Interviewer: We start with a nanobody against the ribonuclease VapC.

The target sequence is MSGYLIDTNVVAALLRRPPDAEIAKWIGSQVETDLFLSVITVGEIRKGISMLAPQVRRRADAIEAWLERDLLVRFAGRILPIDLKVAAAWGRILGESHRRGASRPAVDALIGATASVHALAVVTRNVRDFAGMGIAIANPWGE

The starting nanobody is EVQLVESGGGVVQPGGSLRLSCVASRINFSLSSFAWYRQTPGNQRDWLATIWWNGLIAYADSVKGRFTVSRDNAKNTVYLQMNSLRPEDTALYYCRDRRHNYWGQGTLVTVSS

Predicted starting complex, target first:
Amino acid sequence: MSGYLIDTNVVAALLRRPPDAEIAKWIGSQVETDLFLSVITVGEIRKGISMLAPQVRRRADAIEAWLERDLLVRFAGRILPIDLKVAAAWGRILGESHRRGASRPAVDALIGATASVHALAVVTRNVRDFAGMGIAIANPWGE
Amino acid sequence: EVQLVESGGGVVQPGGSLRLSCVASRINFSLSSFAWYRQTPGNQRDWLATIWWNGLIAYADSVKGRFTVSRDNAKNTVYLQMNSLRPEDTALYYCRDRRHNYWGQGTLVTVSS
């Protein structure tokens, strides 16, 4: 399989007003069916919505409507689960990082594991977060 | 099945302008997003611009500032306004539906003195 696994920060950049210009350009240049999400990214967006204060309810409602009516619909069939293969890859990545003395957030390792199992490049601004996982990384910002 | 028909190509002098049209049928146009590409013989198609259903637009660096994409939902038409044309803009120009992976036949633009 070839394609791209979009990390949560990239999805968040599209939600900005106005949307981040570099990521809009990069997404626009891709074939949409080459773009994938992890179920973890959906969870992180839900977490972000749930963390918003009651005073900004209209913004929370807007993000939720966008999630349910746009993102989940657009990516139907391309939202990748955390299954046994991904969990096994995740454990290997965390164990290897520990042996090297590197602390690695579990969520980043889950994204990296998903990309590894499905032979996808991770699209992120934070290249360092995925370095050393043996996966291809794409950074639309060129940094 | 989706049908896309490009038109408006032709021969133009350097520095000139052309407006390309892409008429789409058998598609829910107002919910669809479209992209323009161009191709020279022996090369891959180059992405130029995308216009989303919600009005968001993105351009390739090579055409930003010179090309403008727009859409008219009432006419099921996407436009590409090309200004300040250069000989290297000579190509076959295609529109594409982003979700259904359909291409039009293309319309030829020749920029030459």

How does it sit?

Designer: Every structure and outcome here is a model prediction, so experiments might show something different. Numbering is sequential along each chain, not an antibody scheme.

The nanobody lies against a target helix that includes Lys25, Ile27, Gly28 and Ser29. Its framework Trp47 and CDR2 Thr50 both touch Gly28 and hydrogen-bond to its backbone, while Trp52 covers Ile27 and Gly28. Binder Asp61 forms a salt bridge with Lys25, and Trp53 rests against the target's Asp70. In CDR3, Arg96 meets target Val31, Arg98 bonds to the backbone of Ile27 and Gln30 and pairs with Glu32, and Arg99 engages Arg74.

Interviewer: What is the expected outcome of His100Glu, in CDR3?

Designer: Binding is likely impaired relative to the starting design, our incumbent. His100 has no steady contact with the target, yet with glutamate the model cannot place the binder reliably. The contacts don't explain why.

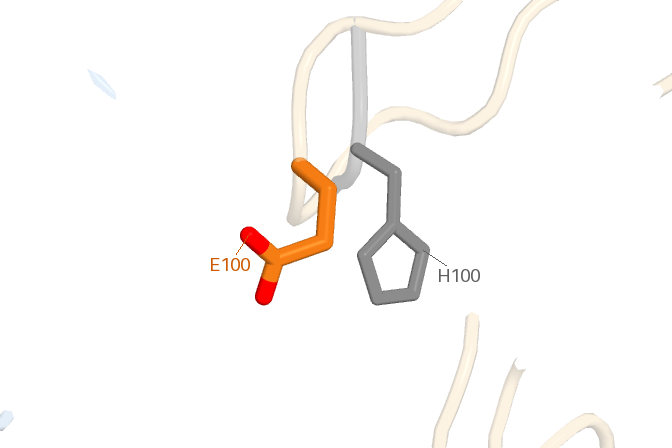
His100Glu has no target residue near enough to draw; in close-ups, old side chains are gray, new ones orange and target residues blue. Each close-up shows one of several predicted models, with close polar atoms joined by dashes; only those that persist from model to model count as bonds in the text.

Interviewer: True or false: Trp52Arg, in CDR2, would cost some binding.

Designer: True, binding is predicted to fall. Trp52 lies over the target's Ile27 and Gly28, and the arginine variant finds no convincing pose. Glycine leaves the helix surface exposed, which probably suits a flat ring better than a flexible, charged chain.

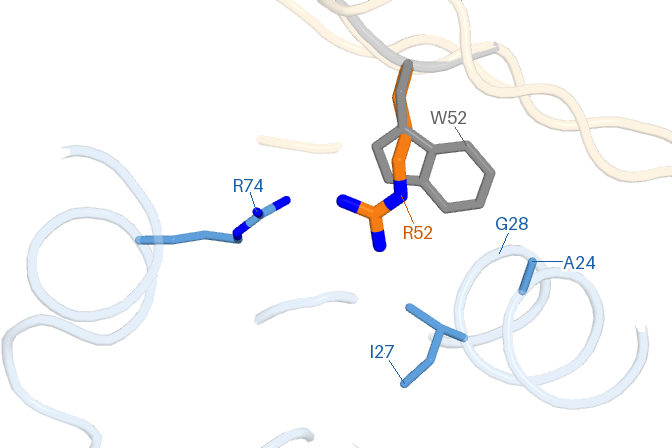
Trp52Arg is laid onto the earlier pose beside target Ala24, Ile27, Gly28 and Arg74.

Interviewer: Do Tyr59Asn in CDR2 and Arg98Phe in CDR3 together weaken the interaction?

Designer: Yes, the model expects it to weaken, and the pose becomes uncertain. Tyr59 only grazes target Lys25, whereas Arg98 makes hydrogen bonds and a salt bridge that phenylalanine's ring cannot. That makes position 98 the likelier cause, though neither substitution is isolated.

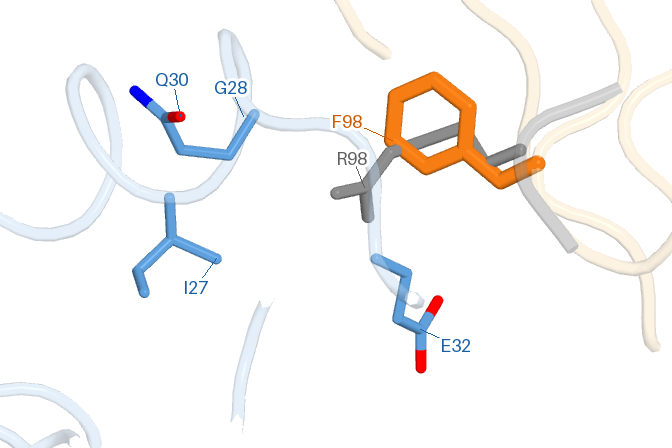
Arg98Phe is laid onto the earlier pose with target Ile27, Gly28, Gln30 and Glu32.

Interviewer: Would Leu31Glu and Ser32Asn in CDR1, plus Trp52Phe, make a stronger or weaker candidate?

Designer: Stronger, by prediction, and this variant becomes the incumbent. Binder Leu31 has no lasting contact, but Glu31 hydrogen-bonds through its backbone to target Arg74. Binder position 32 stays out of steady contact, and Phe52 covers Ile27 and Gly28 as tryptophan does. The new bond may help, but the three share the credit.

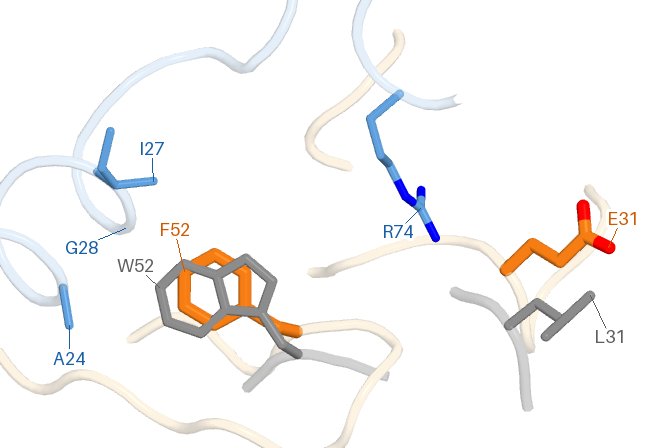
Trp52Phe and Leu31Glu appear with target Ala24, Ile27, Gly28 and Arg74.

Interviewer: Is binding lost with Arg98Lys?

Designer: Yes, predicted binding declines. In the incumbent, Arg98 bonds to the backbone of target Ile27 and Gln30, and its own backbone bonds to that of Glu32. Lysine trades these for a bond to the Gly28 backbone, while binder Ala58 gains contact with Ala24. Keeping the positive charge is apparently not enough.

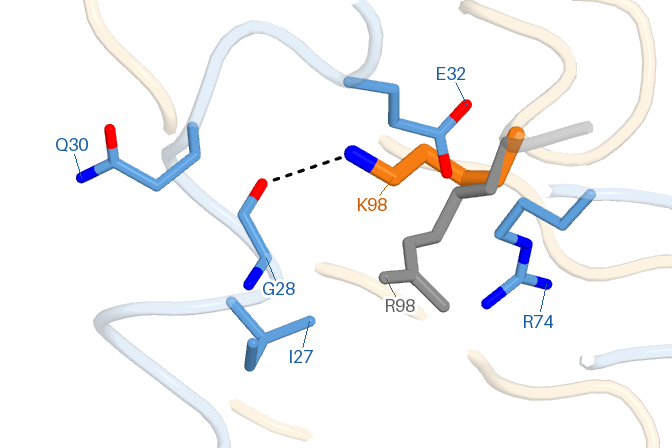
Arg98Lys is shown with target Ile27, Gly28, Gln30, Glu32 and Arg74, the old binder laid onto the new pose.

Interviewer: What should we expect from Leu56Lys in CDR2 with Arg99Asn in CDR3?

Designer: Binding is likely to be severely impaired, and no dependable pose emerges. Leu56 only brushes target Ala24. Arg99 now lies against Glu32 and forms a salt bridge with it, despite the like charge of target Arg74 nearby. Asparagine is shorter and neutral, so losing that pairing may matter, but the new lysine could also contribute.

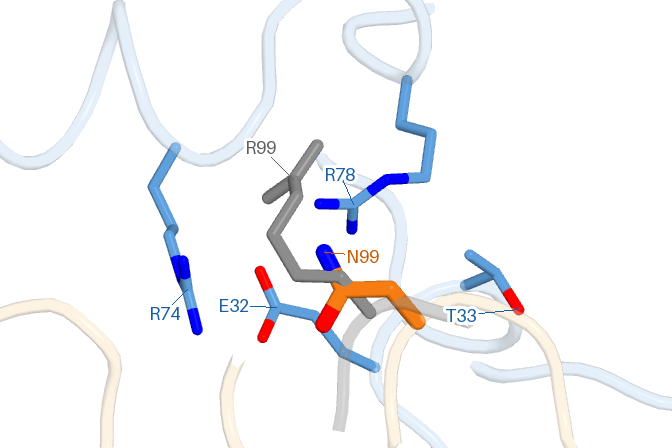
Arg99Asn appears with target Glu32, Thr33, Arg74 and Arg78.

Interviewer: True or false: Thr50Asn would cost some binding.

Designer: True, and the predicted loss is large. Thr50 fits against target Gly28 and hydrogen-bonds to its backbone, while the asparagine variant has no settled position. Asparagine can make hydrogen bonds too, so I infer that this close approach depends on threonine's compact shape and the placement of its hydroxyl.

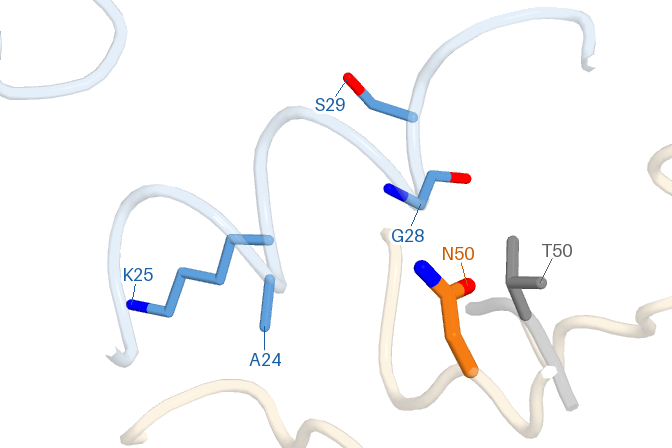
Thr50Asn appears with target Ala24, Lys25, Gly28 and Ser29.

Interviewer: Does Trp53Lys, in CDR2, weaken the interaction?

Designer: Yes, it is modelled as weaker. Trp53 rests against both Asp70 and Arg74 of the target. Lysine gains a salt bridge with Asp70 but gives up that ring contact. Binder Glu31 also loses its bond to Arg74, although Arg99 is no longer near that like charge. An exposed ion pair seems poor compensation for a broad aromatic surface.

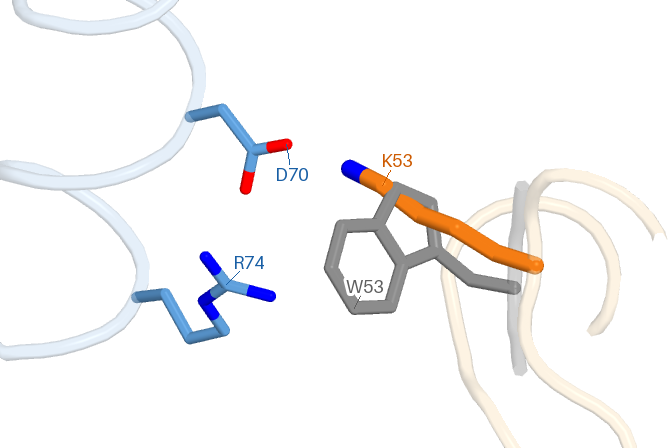
Trp53Lys appears with target Asp70 and Arg74.

Interviewer: Would the Arg98Met variant be a stronger or weaker candidate?

Designer: Stronger, the model suggests, and it is the new incumbent. Methionine drops arginine's bonds to Ile27 and Gln30, but nestles against target Ser29 and Gln30 and keeps the backbone bond with Glu32. Binder Asn101 also gains contact with target Val31. So position 98 needs no charge. Given the lysine result, fitting the surface while preserving that backbone bond may matter more.

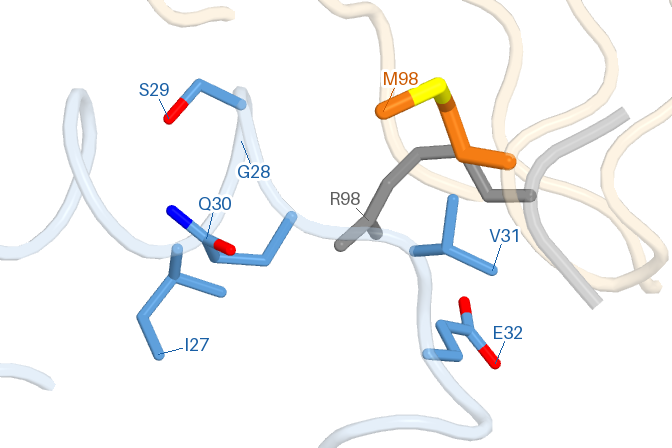
Arg98Met appears with target Ile27, Gly28, Ser29, Gln30, Val31 and Glu32.

Interviewer: Is binding lost with Glu31Met and His100Gly?

Designer: No, a gain is predicted, and both are carried forward. Binder Met31 keeps the bond to target Arg74, which uses the backbone and so doesn't require glutamate. Gly100, like histidine, makes no steady contact, and Met98 loses touch with Ser29. These contacts don't account for the gain, and neither substitution can be credited alone.

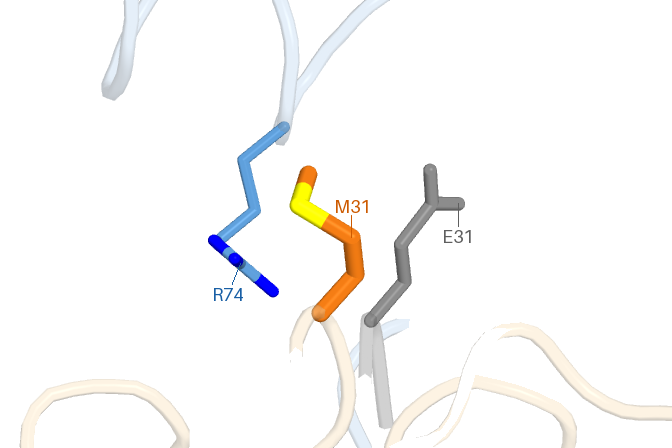
Glu31Met appears with target Arg74.

Interviewer: What is the expected outcome of Asn101Phe, in CDR3?

Designer: Binding is likely far poorer than the incumbent's. Asn101 sits against target Val31, whereas phenylalanine meets Thr33 instead. Binder Ala58 loses its contact with Ala24, and Met98 its contact with Gln30. The bulky ring seems to shift the binder and loosen the fit elsewhere.

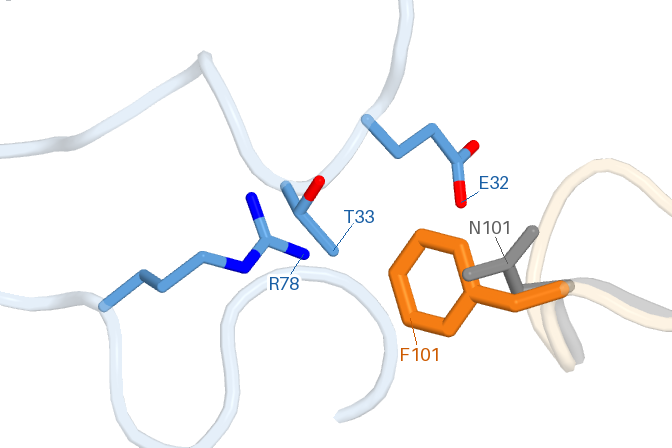
Asn101Phe is shown with target Glu32, Thr33 and Arg78, the old binder laid onto the new pose.

Interviewer: True or false: Met98Val with Asn101Ile would cost some binding.

Designer: True, the predicted drop is steep, and the binder cannot be placed with confidence. Met98 and Asn101 hold the target's Gln30, Val31 and Glu32. Both replacements branch next to the backbone, which may hinder the loop from following that stretch. Either could be responsible.

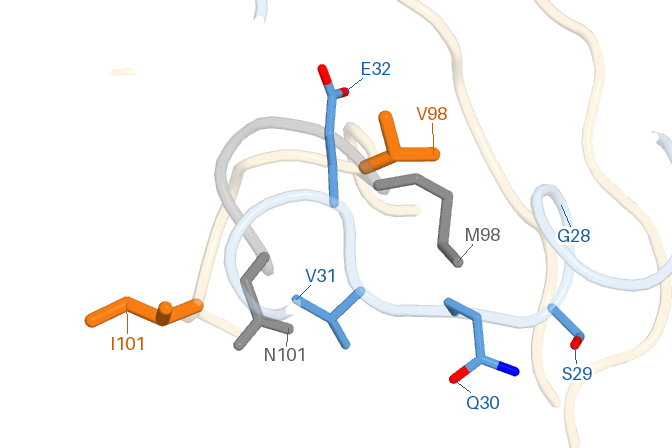
Met98Val and Asn101Ile appear with target Gly28, Ser29, Gln30, Val31 and Glu32.

Interviewer: Does Tyr59His weaken the interaction?

Designer: No, the predicted interaction is essentially unaffected, and the incumbent keeps its tyrosine. Either ring only skims target Lys25, so there is probably little to gain or lose in this exchange.

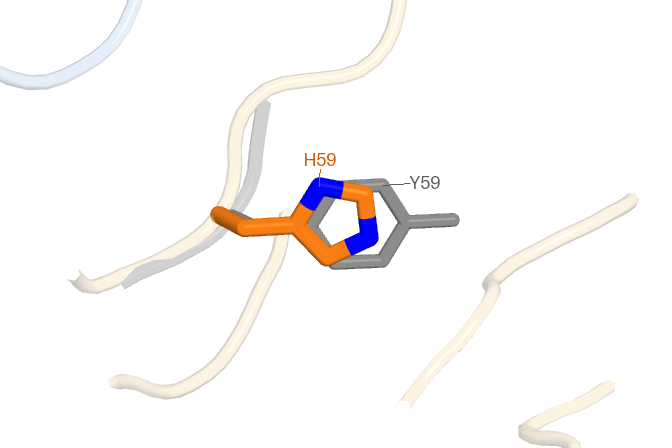
Tyr59His is shown with no target residue close enough to draw.

Interviewer: Would Asn28Thr, in CDR1, be stronger or weaker?

Designer: Neither; it looks equivalent in the model, so the incumbent stands. Neither small polar residue at binder position 28 makes steady contact with the target, which fits the unchanged outcome.

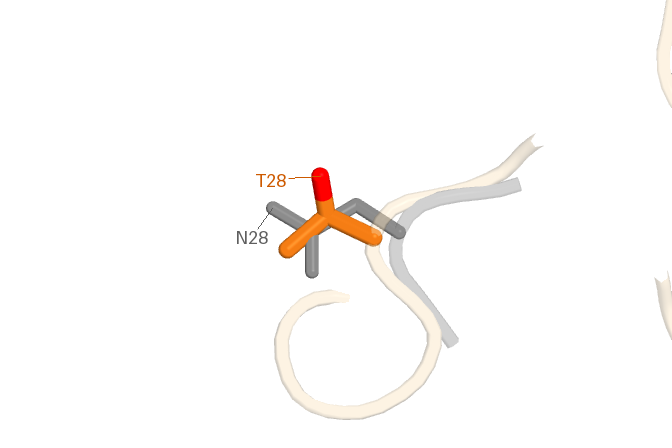
Asn28Thr is shown with no target residue within drawing range.

Interviewer: Is binding lost with Tyr59Arg, Met98Thr and Arg99Asn?

Designer: Yes, predicted binding declines sharply, with no trustworthy pose. Tyr59 is marginal to the interface, but Met98 touches target Gln30 and bonds to Glu32, and Arg99 lies against Glu32. Shortening both CDR3 side chains may undo that grip, while Arg59 could put positive charge near target Lys25. Arg99Asn features in two heavy losses, though never alone.

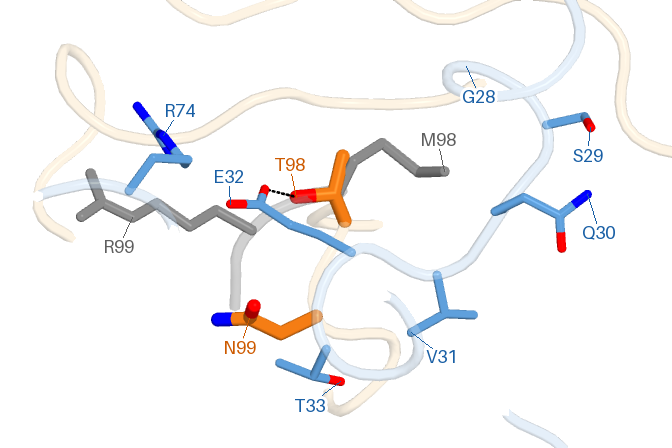
Met98Thr and Arg99Asn appear with target Gly28 through Thr33, and Arg74.

Interviewer: What should we expect from Phe52Leu with Tyr59Trp?

Designer: Binding is likely much impaired. Phe52 sits firmly on target Ile27 and Gly28, which leucine hardly reaches. Trp59 grazes Lys25 as tyrosine does, and Met98 regains contact with Ser29. Together with the arginine result, this suggests that position 52 prefers an aromatic face, although Trp59 may share the blame.

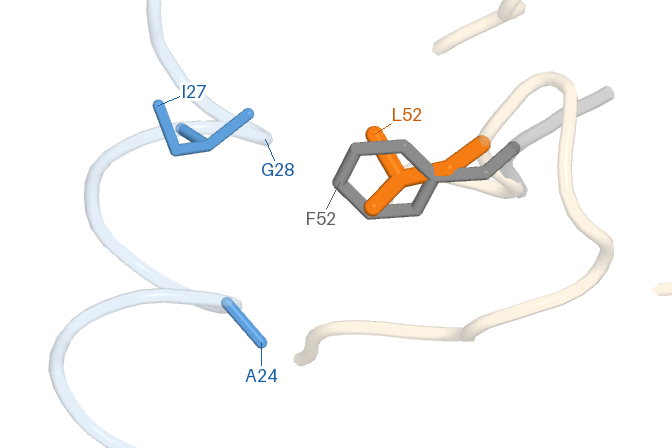
Phe52Leu appears with target Ala24, Ile27 and Gly28.

Interviewer: True or false: Ala58Asp, Tyr59Trp and Arg96Tyr would cost some binding.

Designer: True, a large loss is predicted, and the pose is unresolved. Ala58 tucks against target Ala24 and Lys25, while Tyr59 and Arg96 only brush Lys25 and Val31, respectively. A larger, charged aspartate may not fit alanine's space, but the three effects can't be separated.

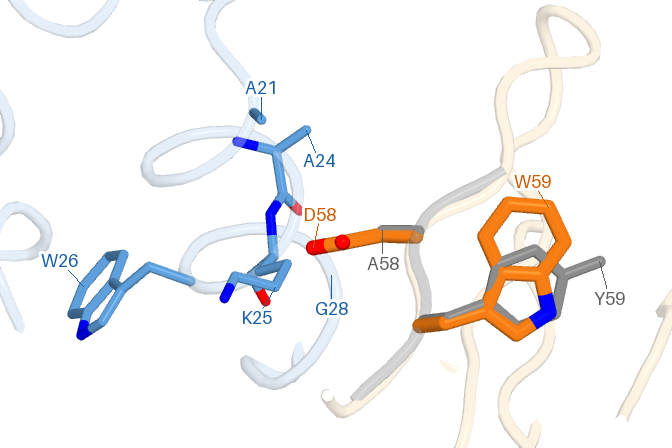
Ala58Asp and Tyr59Trp are laid onto the earlier pose with target Ala21, Ala24, Lys25, Trp26 and Gly28.

Interviewer: Which design comes out best overall?

Designer: The one carrying Leu31Met, Ser32Asn, Trp52Phe, Arg98Met and His100Gly. Its predicted binding is far better than the start's, with moderate confidence in the interface.

Its sequence is EVQLVESGGGVVQPGGSLRLSCVASRINFSMNSFAWYRQTPGNQRDWLATIFWNGLIAYADSVKGRFTVSRDNAKNTVYLQMNSLRPEDTALYYCRDMRGNYWGQGTLVTVSS

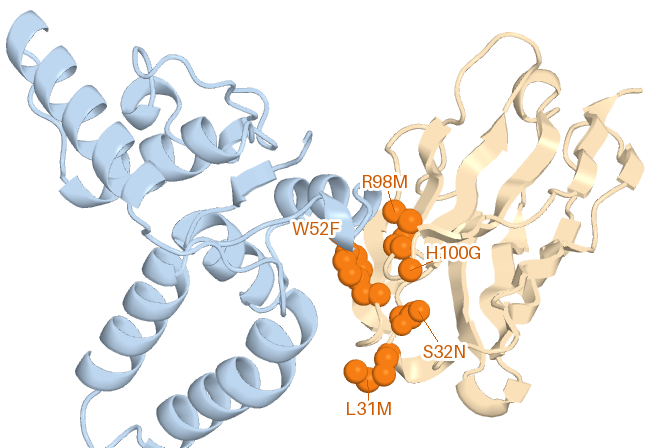
The final complex shows the target in pale blue, the binder in pale orange and side chains that differ from the start as orange spheres.

Interviewer: What does this target want from a binder?

Designer: The predictions favor a close fit around the target's Gly28, with Trp47 and compact Thr50 bonding to its backbone and an aromatic ring at binder position 52 covering it and Ile27. Nearby, the best design keeps small Ala58 against Ala24 and Lys25, Leu56 against Pro19, and Asp61 paired with Lys25, though none of those three is varied alone.

At the target's Asp70 and Arg74, the predictions favor the broad ring of Trp53, alongside a backbone bond from binder position 31. Along target Gln30 to Glu32, they favor flexible, uncharged Met98, modest-sized Asn101 and, less certainly, long Arg99.

They argue against exchanging the rings at binder positions 52 and 53 for positive charges, and against asparagine at 50, lysine at 98, glutamate at 100 or a bulky ring at 101. Short, branched residues at 98 also look unfavorable, though they appear only alongside other substitutions.